The target was a protease inhibitor I42 family protein from Hamadaea sp.

Target sequence: MRLRQLTALPAAVLALALSGCSSTEHVGVDVGSVTLEKGQTLSIDIGAVNASIGDSWYVVESGDRAVVAEPQREYDSDCRGGEVGCGGKLSYEVKAVGVGETELVFRYCYRSGLDTCDPGPGRGPATPQTIKVTVTS

Starting binder sequence: NRDLELVREYLEAGKDVKLFFDASKRPNNLLPQGTHVLRLKGDKIEMYYVDDEGEEKLVDEVDKDEHYEALEFFFEKGIARLEEVV

In silico complex, binder last:
Amino acid sequence: MRLRQLTALPAAVLALALSGCSSTEHVGVDVGSVTLEKGQTLSIDIGAVNASIGDSWYVVESGDRAVVAEPQREYDSDCRGGEVGCGGKLSYEVKAVGVGETELVFRYCYRSGLDTCDPGPGRGPATPQTIKVTVTS
Amino acid sequence: NRDLELVREYLEAGKDVKLFFDASKRPNNLLPQGTHVLRLKGDKIEMYYVDDEGEEKLVDEVDKDEHYEALEFFFEKGIARLEEVV
């Protein structure tokens, strides 16, 4: 019995350890375009928002499901642990699921809904933010 | 807006105010759905979320005038409603 060769499957164990390091590509909402490999995750980092002041971000176009999964909103509140001057960090995670091209569109609205969007006095971008996503094999 | 006038009147008089935030009324609303307690401390409004066990957790602190303006929007759209004054 070749137990040392079976225990030498550290290459297989090492490969499993490396699978936990699959890349996440980080971009700003203003990147314009990005290329991903199938299976890669894109993090669209909106950055600082304060919902209590009236910041709102909307997903206007969520993309083609054959190319990307539904964008998942991630929010990390700064108020945890008794902090003052609160707000948080907002991002969207998007998994590349198939070869192709699609668009994601995000919109900032200040104290307004998407249908009557007012981008306000400069807390966020004045126009919709379009990201062209290309997924390769 | 009568609810905003009541909130302002009570907070400025040193009373706490309870609001209900309805997350279904604001797509991508980052404020947790449920009861929030507002407390005016100097020129800042502290907002506490009340969880299912009744424990208050600080979720925001903002300049009072900024929050009064945001509340006008929240009340207009039904995102918040006044529950009670303490």

All structures and effects described here were computational predictions, and none was measured in an assay.

In the first trial, Arg26Phe raised predicted binding greatly and gave the new parent sequence. In this binder loop, arginine had hydrogen-bonded to target Ser56 and the backbone of Ala51 and Asp55. Phenylalanine instead packed against target Gly54 and Arg111, and the binder shifted, bringing its Asn29 onto target Ala51. Glycine leaves the backbone exposed, which plausibly suited a flat ring.

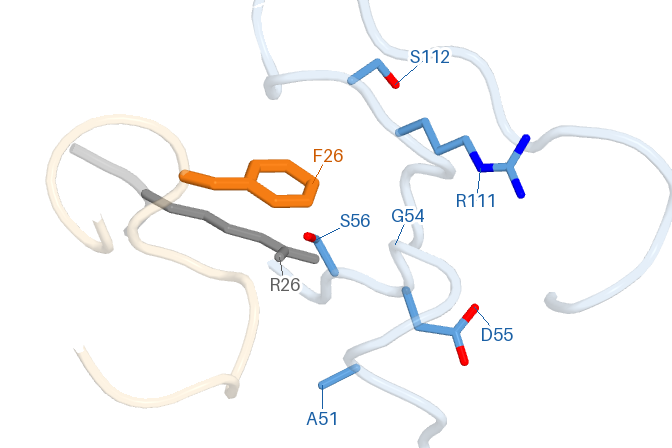
Arg26Phe, with the old side chain in gray, the new in orange and target residues, including Gly54, Ser56 and Arg111, in blue. In every panel, a dashed line is a polar contact in that particular model; a bond that most other predictions lack is treated as absent in the text.

Carrying Asp60Asn, the binder was predicted to bind far worse than the parent sequence. This fourth-strand position kept its hydrogen bonds to target Asn50 and Ser52 but lost one to the Ser52 backbone, and binder His67 lost its packing there. The neutral amide may have been a poorer acceptor, although the contact changes were modest for so large a drop.

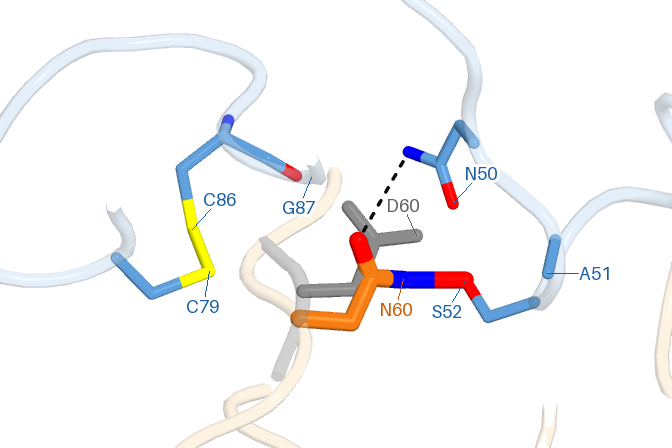
Asp60Asn beside target Asn50, Ser52 and Cys86.

With Phe26Lys, the result was a large loss of predicted binding. Lysine only grazed target Asp55 and Ser56, the binder shifted, and its Asn29 left target Ala51. A flexible, charged chain apparently could not replace the ring.

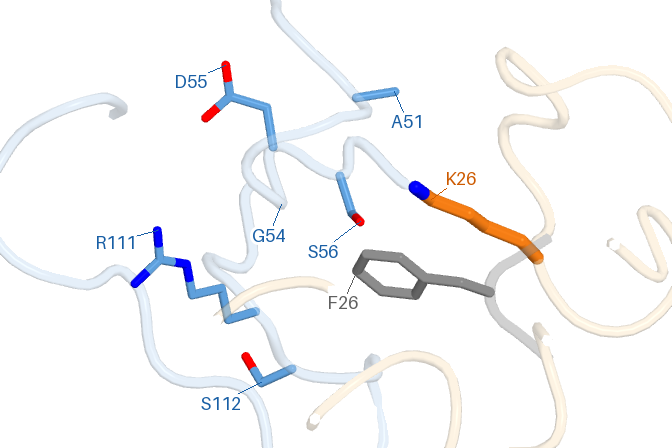
Phe26Lys near target Gly54, Asp55 and Ser56.

Asn28Gly improved predicted affinity and was carried forward. Asparagine had hydrogen-bonded to the backbone of target Trp57 and rested on Tyr58; glycine bonded to Trp57 through its own backbone. Binder Phe26 gained packing on target Ser56, and Pro27 a backbone hydrogen bond to target Arg73, suggesting that the loop settled closer without the side chain. Binder Asp60 lost its bond to the target Ser52 backbone.

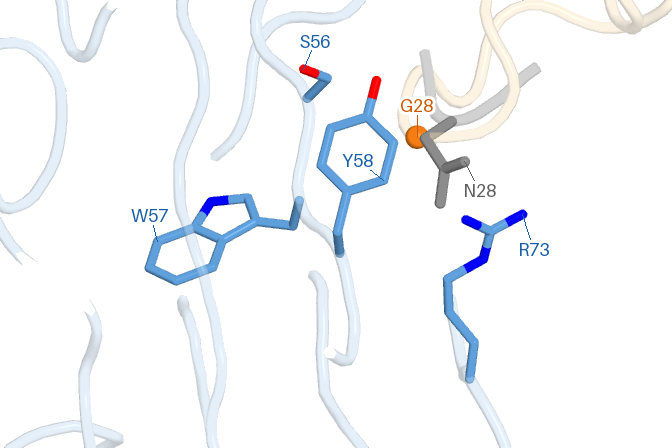
Asn28Gly beside target Trp57, Tyr58 and Arg73.

When Asn29Ser was made in the same loop, predicted binding went down. Asparagine had packed on target Ala51 and hydrogen-bonded to the backbone of Ala51 and Asp55. Serine made only a backbone hydrogen bond to target Arg73, and was probably too short to bridge the original partners.

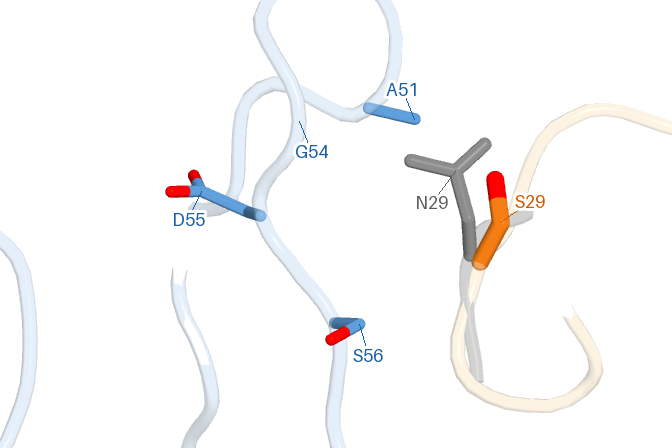
Asn29Ser near target Ala51 and Asp55.

The Phe26Met variant was expected to bind far worse than the parent sequence. Packing on target Gly54 and Ser56 gave way to glancing contact with Ser56, Tyr58 and Ser112. Together with the arginine and lysine results, this suggested that the site favored an aromatic face over flexible chains, even hydrophobic ones.

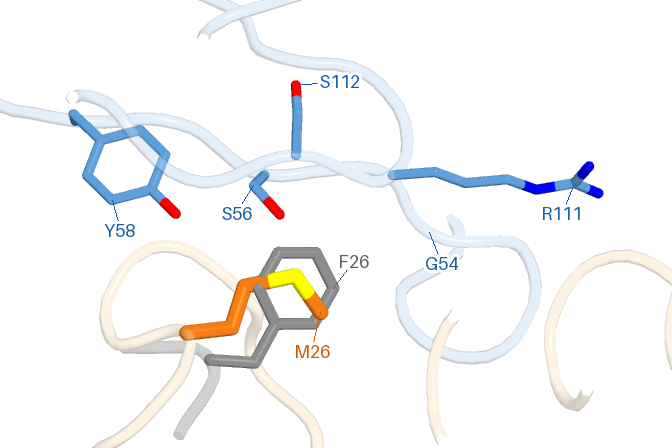
Phe26Met near target Gly54, Ser56 and Tyr58.

Asp60Asn, tried again in the newer parent sequence, brought no appreciable change in predicted binding and was not kept. The hydrogen bonds to target Asn50 and Ser52 persisted, while binder His67 again lost its packing. This time there was no bond to the Ser52 backbone to lose, which may explain the different outcome.

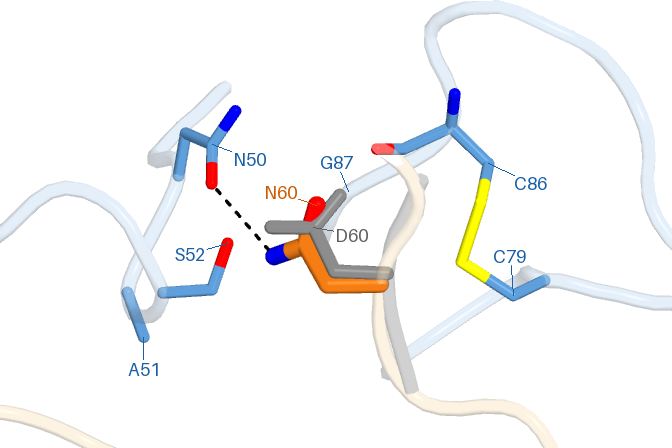
Asp60Asn among target Asn50, Ser52 and Gly87.

After Pro27Thr, computed affinity was maintained, and proline stayed. The loop lost its backbone hydrogen bond to target Arg73, and threonine merely brushed that residue and Tyr58. Neither the bond nor proline's rigidity seemed essential.

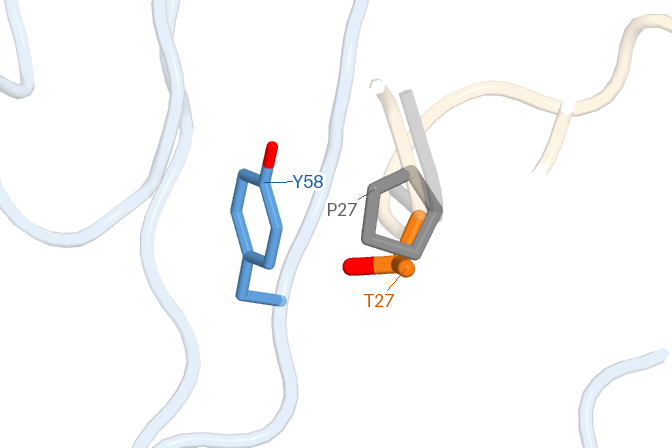
Pro27Thr beside target Tyr58.

When Leu31Arg was introduced into the loop, predicted binding held level, and leucine was retained. Arginine preserved the packing on target Ala51 and Ser52, presumably through its aliphatic stem, and added a hydrogen bond to Ser52. The loss of the bond between binder Asp60 and target Asn50 may have offset the gains around Ser52.

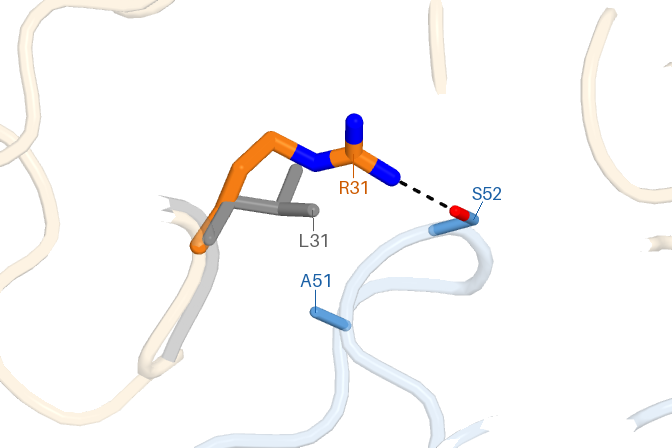
Leu31Arg against target Ala51 and Ser52.

Carrying Asp60Ile, the binder was modelled to bind worse than the parent sequence. Isoleucine packed against target Asn50, Ser52, Cys86 and Gly87 but could not form aspartate's hydrogen bonds to Asn50 and Ser52. Wider packing appeared to be poor compensation in this polar site.

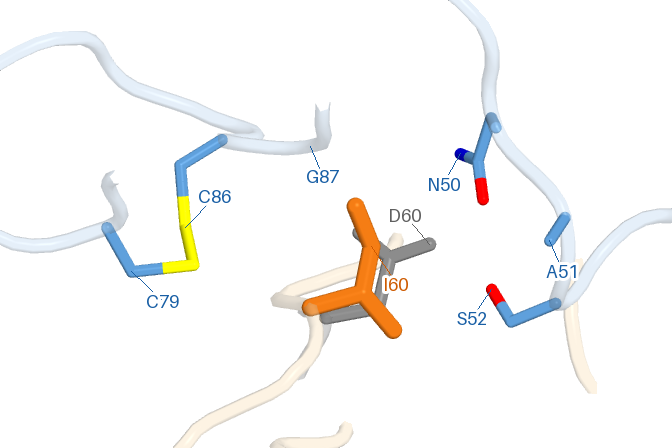
Asp60Ile among target Asn50, Ser52, Cys86 and Gly87.

The paired substitutions Glu61Ile/His67Gln yielded an improvement in predicted binding, and both entered the parent sequence. On the fourth strand, glutamate had only skimmed the target loop from Glu83 to Cys86. Isoleucine packed on target Gly82 and Val84 and formed a backbone hydrogen bond with Gly85, while binder Asp60 gained one to the Cys86 backbone. In the second helix, glutamine exchanged histidine's packing on target Ser52 for a hydrogen bond to its backbone. Better nonpolar contact and better hydrogen bonding were both plausible causes, and neither substitution was tested alone.

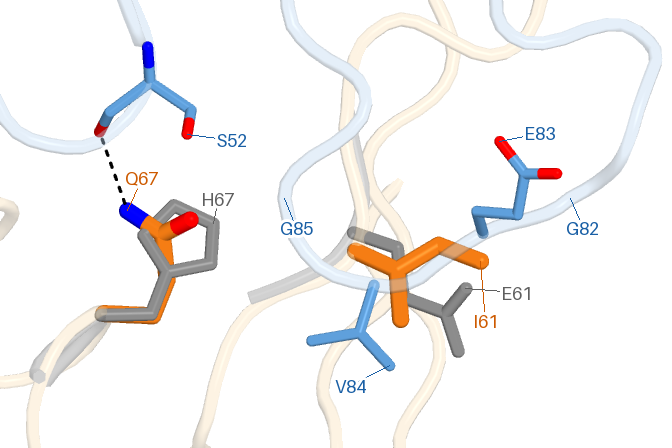
Glu61Ile/His67Gln with target Ser52, Gly82, Val84 and Gly85.

Leu58Gln worsened predicted affinity. Both side chains packed on target Cys79 from the fourth strand, but with glutamine, binder Asp60 lost its hydrogen bonds to the backbone of target Cys86 and Gly87. Leucine may have been the better nonpolar partner for cysteine, steadying this target loop.

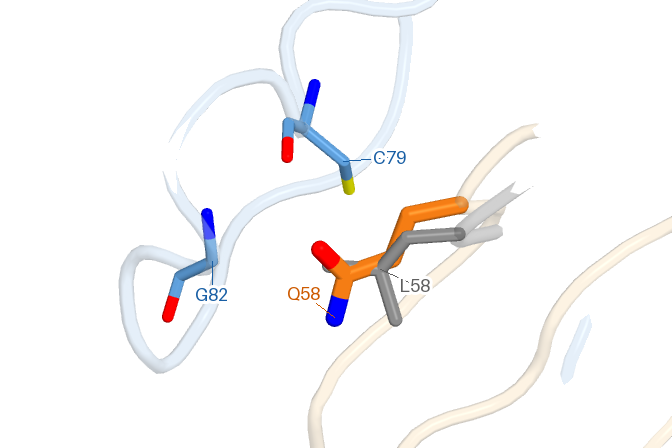
Leu58Gln beside target Cys79 and Gly82.

When Glu66Asp was made in the second helix, predicted binding stayed about the same, and glutamate was kept. The shorter acid gave up packing on target Ile53, while its backbone hydrogen-bonded to target Arg111, seemingly an even exchange.

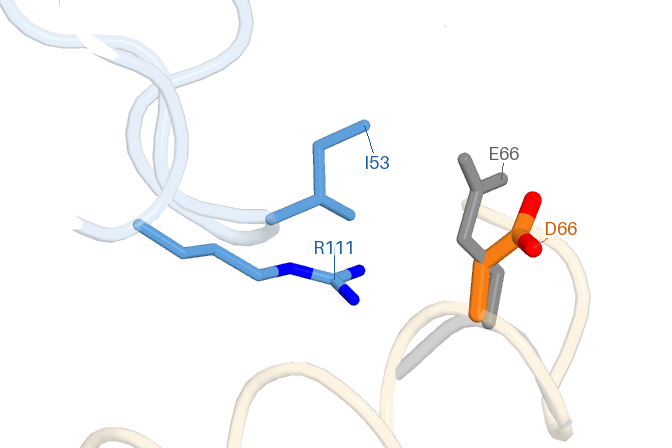
Glu66Asp near target Ile53 and Arg111.

With Leu30Tyr, the binder was predicted to bind less well than the parent sequence. Leucine had packed from the loop onto target Arg73, Tyr75 and Leu90. Tyrosine left Arg73 and spread onto Val49, Ala51 and Asp55, while binder Asp60 lost its bonds to the backbone of target Cys86 and Gly87. The larger ring may have displaced neighboring contacts.

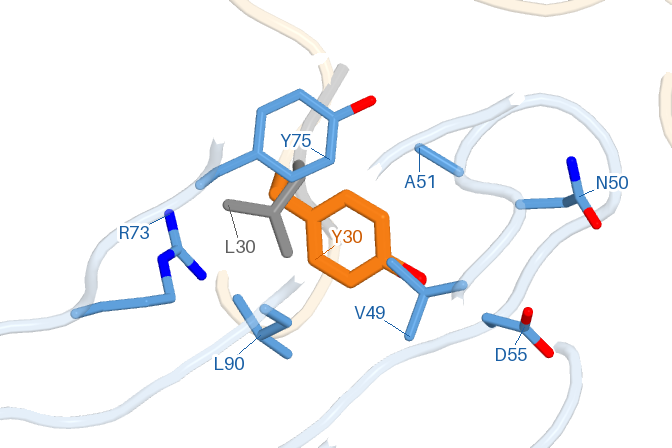
Leu30Tyr among target Val49, Ala51, Arg73, Tyr75 and Leu90.

The result of Ala70Leu was a large loss of predicted binding. Alanine in the second helix had sat against target Ile53, and leucine also reached Ser52 and Arg111. However, binder Phe26 lost target Gly54, and binder Asp60 and Gln67 lost their bonds to the backbone of target Gly87 and Ser52, respectively. The added bulk probably wedged the surfaces apart.

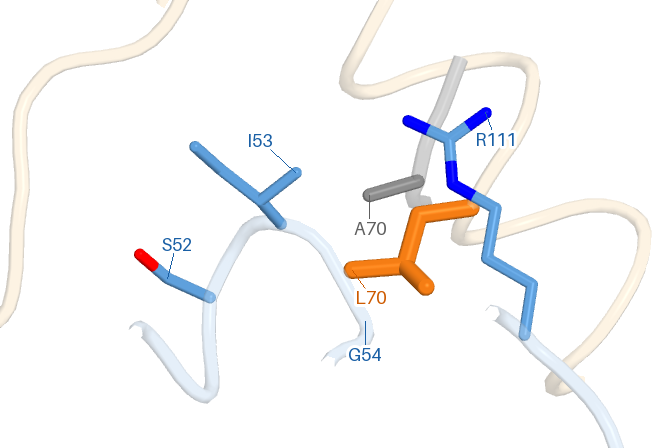
Ala70Leu against target Ser52, Ile53 and Arg111.

Leu30Asp/Asp60Gln sharply lowered computed affinity. Aspartate at binder position 30 formed a salt bridge with target Arg73 but abandoned Tyr75 and Leu90. Glutamine at position 60 packed on target Asn50 and Ser52, without the former hydrogen bonds to them or to the backbone of Cys86 and Gly87. Either loss could have been costly, and their shares could not be separated.

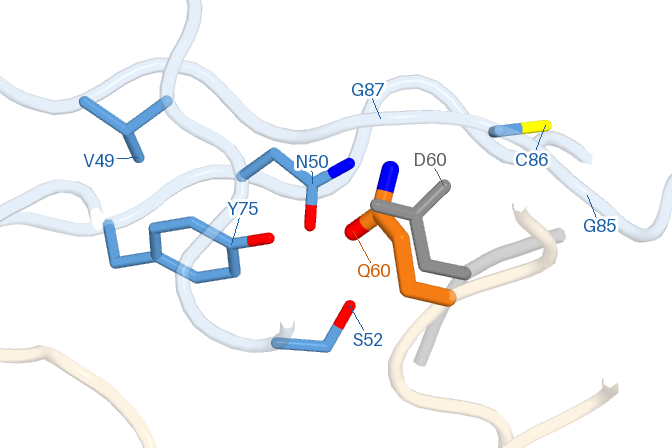
Asp60Gln near target Asn50, Ser52, Cys86 and Gly87.

When Ile61Phe was introduced, predicted binding fell. Phenylalanine kept the packing on target Gly82 and Val84 and the backbone bond with Gly85, but binder Asp60 lost its bonds to the backbone of target Cys86 and Gly87. The ring may have nudged that loop out of alignment.

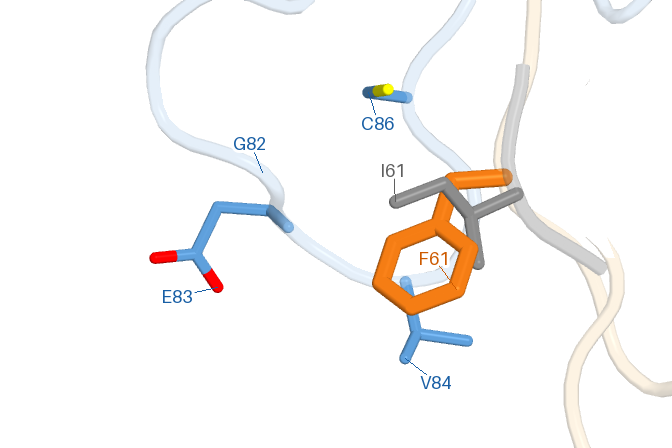
Ile61Phe beside target Gly82, Val84 and Cys86.

The best design therefore carried Arg26Phe/Asn28Gly/Glu61Ile/His67Gln. It was predicted to bind far better than the starting binder, with a confidently modelled interface.

Final binder sequence: NRDLELVREYLEAGKDVKLFFDASKFPGNLLPQGTHVLRLKGDKIEMYYVDDEGEEKLVDIVDKDEQYEALEFFFEKGIARLEEVV

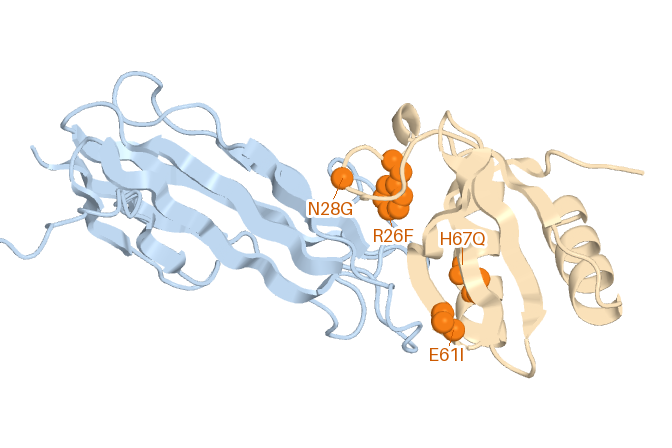
The final complex, with the target in pale blue, the binder in pale orange and side chains that differ from the start as orange spheres.

The predictions favored a binder loop with an aromatic ring at position 26 over target Gly54 and Ser56, glycine at 28 against target Trp57, asparagine at 29 bonding to the target backbone, and leucine at 30 on target Tyr75 and Leu90. On the fourth strand they favored leucine at 58 against target Cys79 and aspartate at 60, bonded to target Asn50, Ser52 and the backbone of Cys86 and Gly87. Isoleucine at 61 and glutamine at 67 were supported as a pair, and position 70 did better with a small side chain against target Ile53. Binder positions 27, 31 and 66 tolerated the substitutions tried. The changes to avoid were flexible chains at 26, a shorter side chain at 29, a polar one at 58, a nonpolar one at 60, and extra bulk at 30, 61 or 70, where larger residues repeatedly cost hydrogen bonds nearby.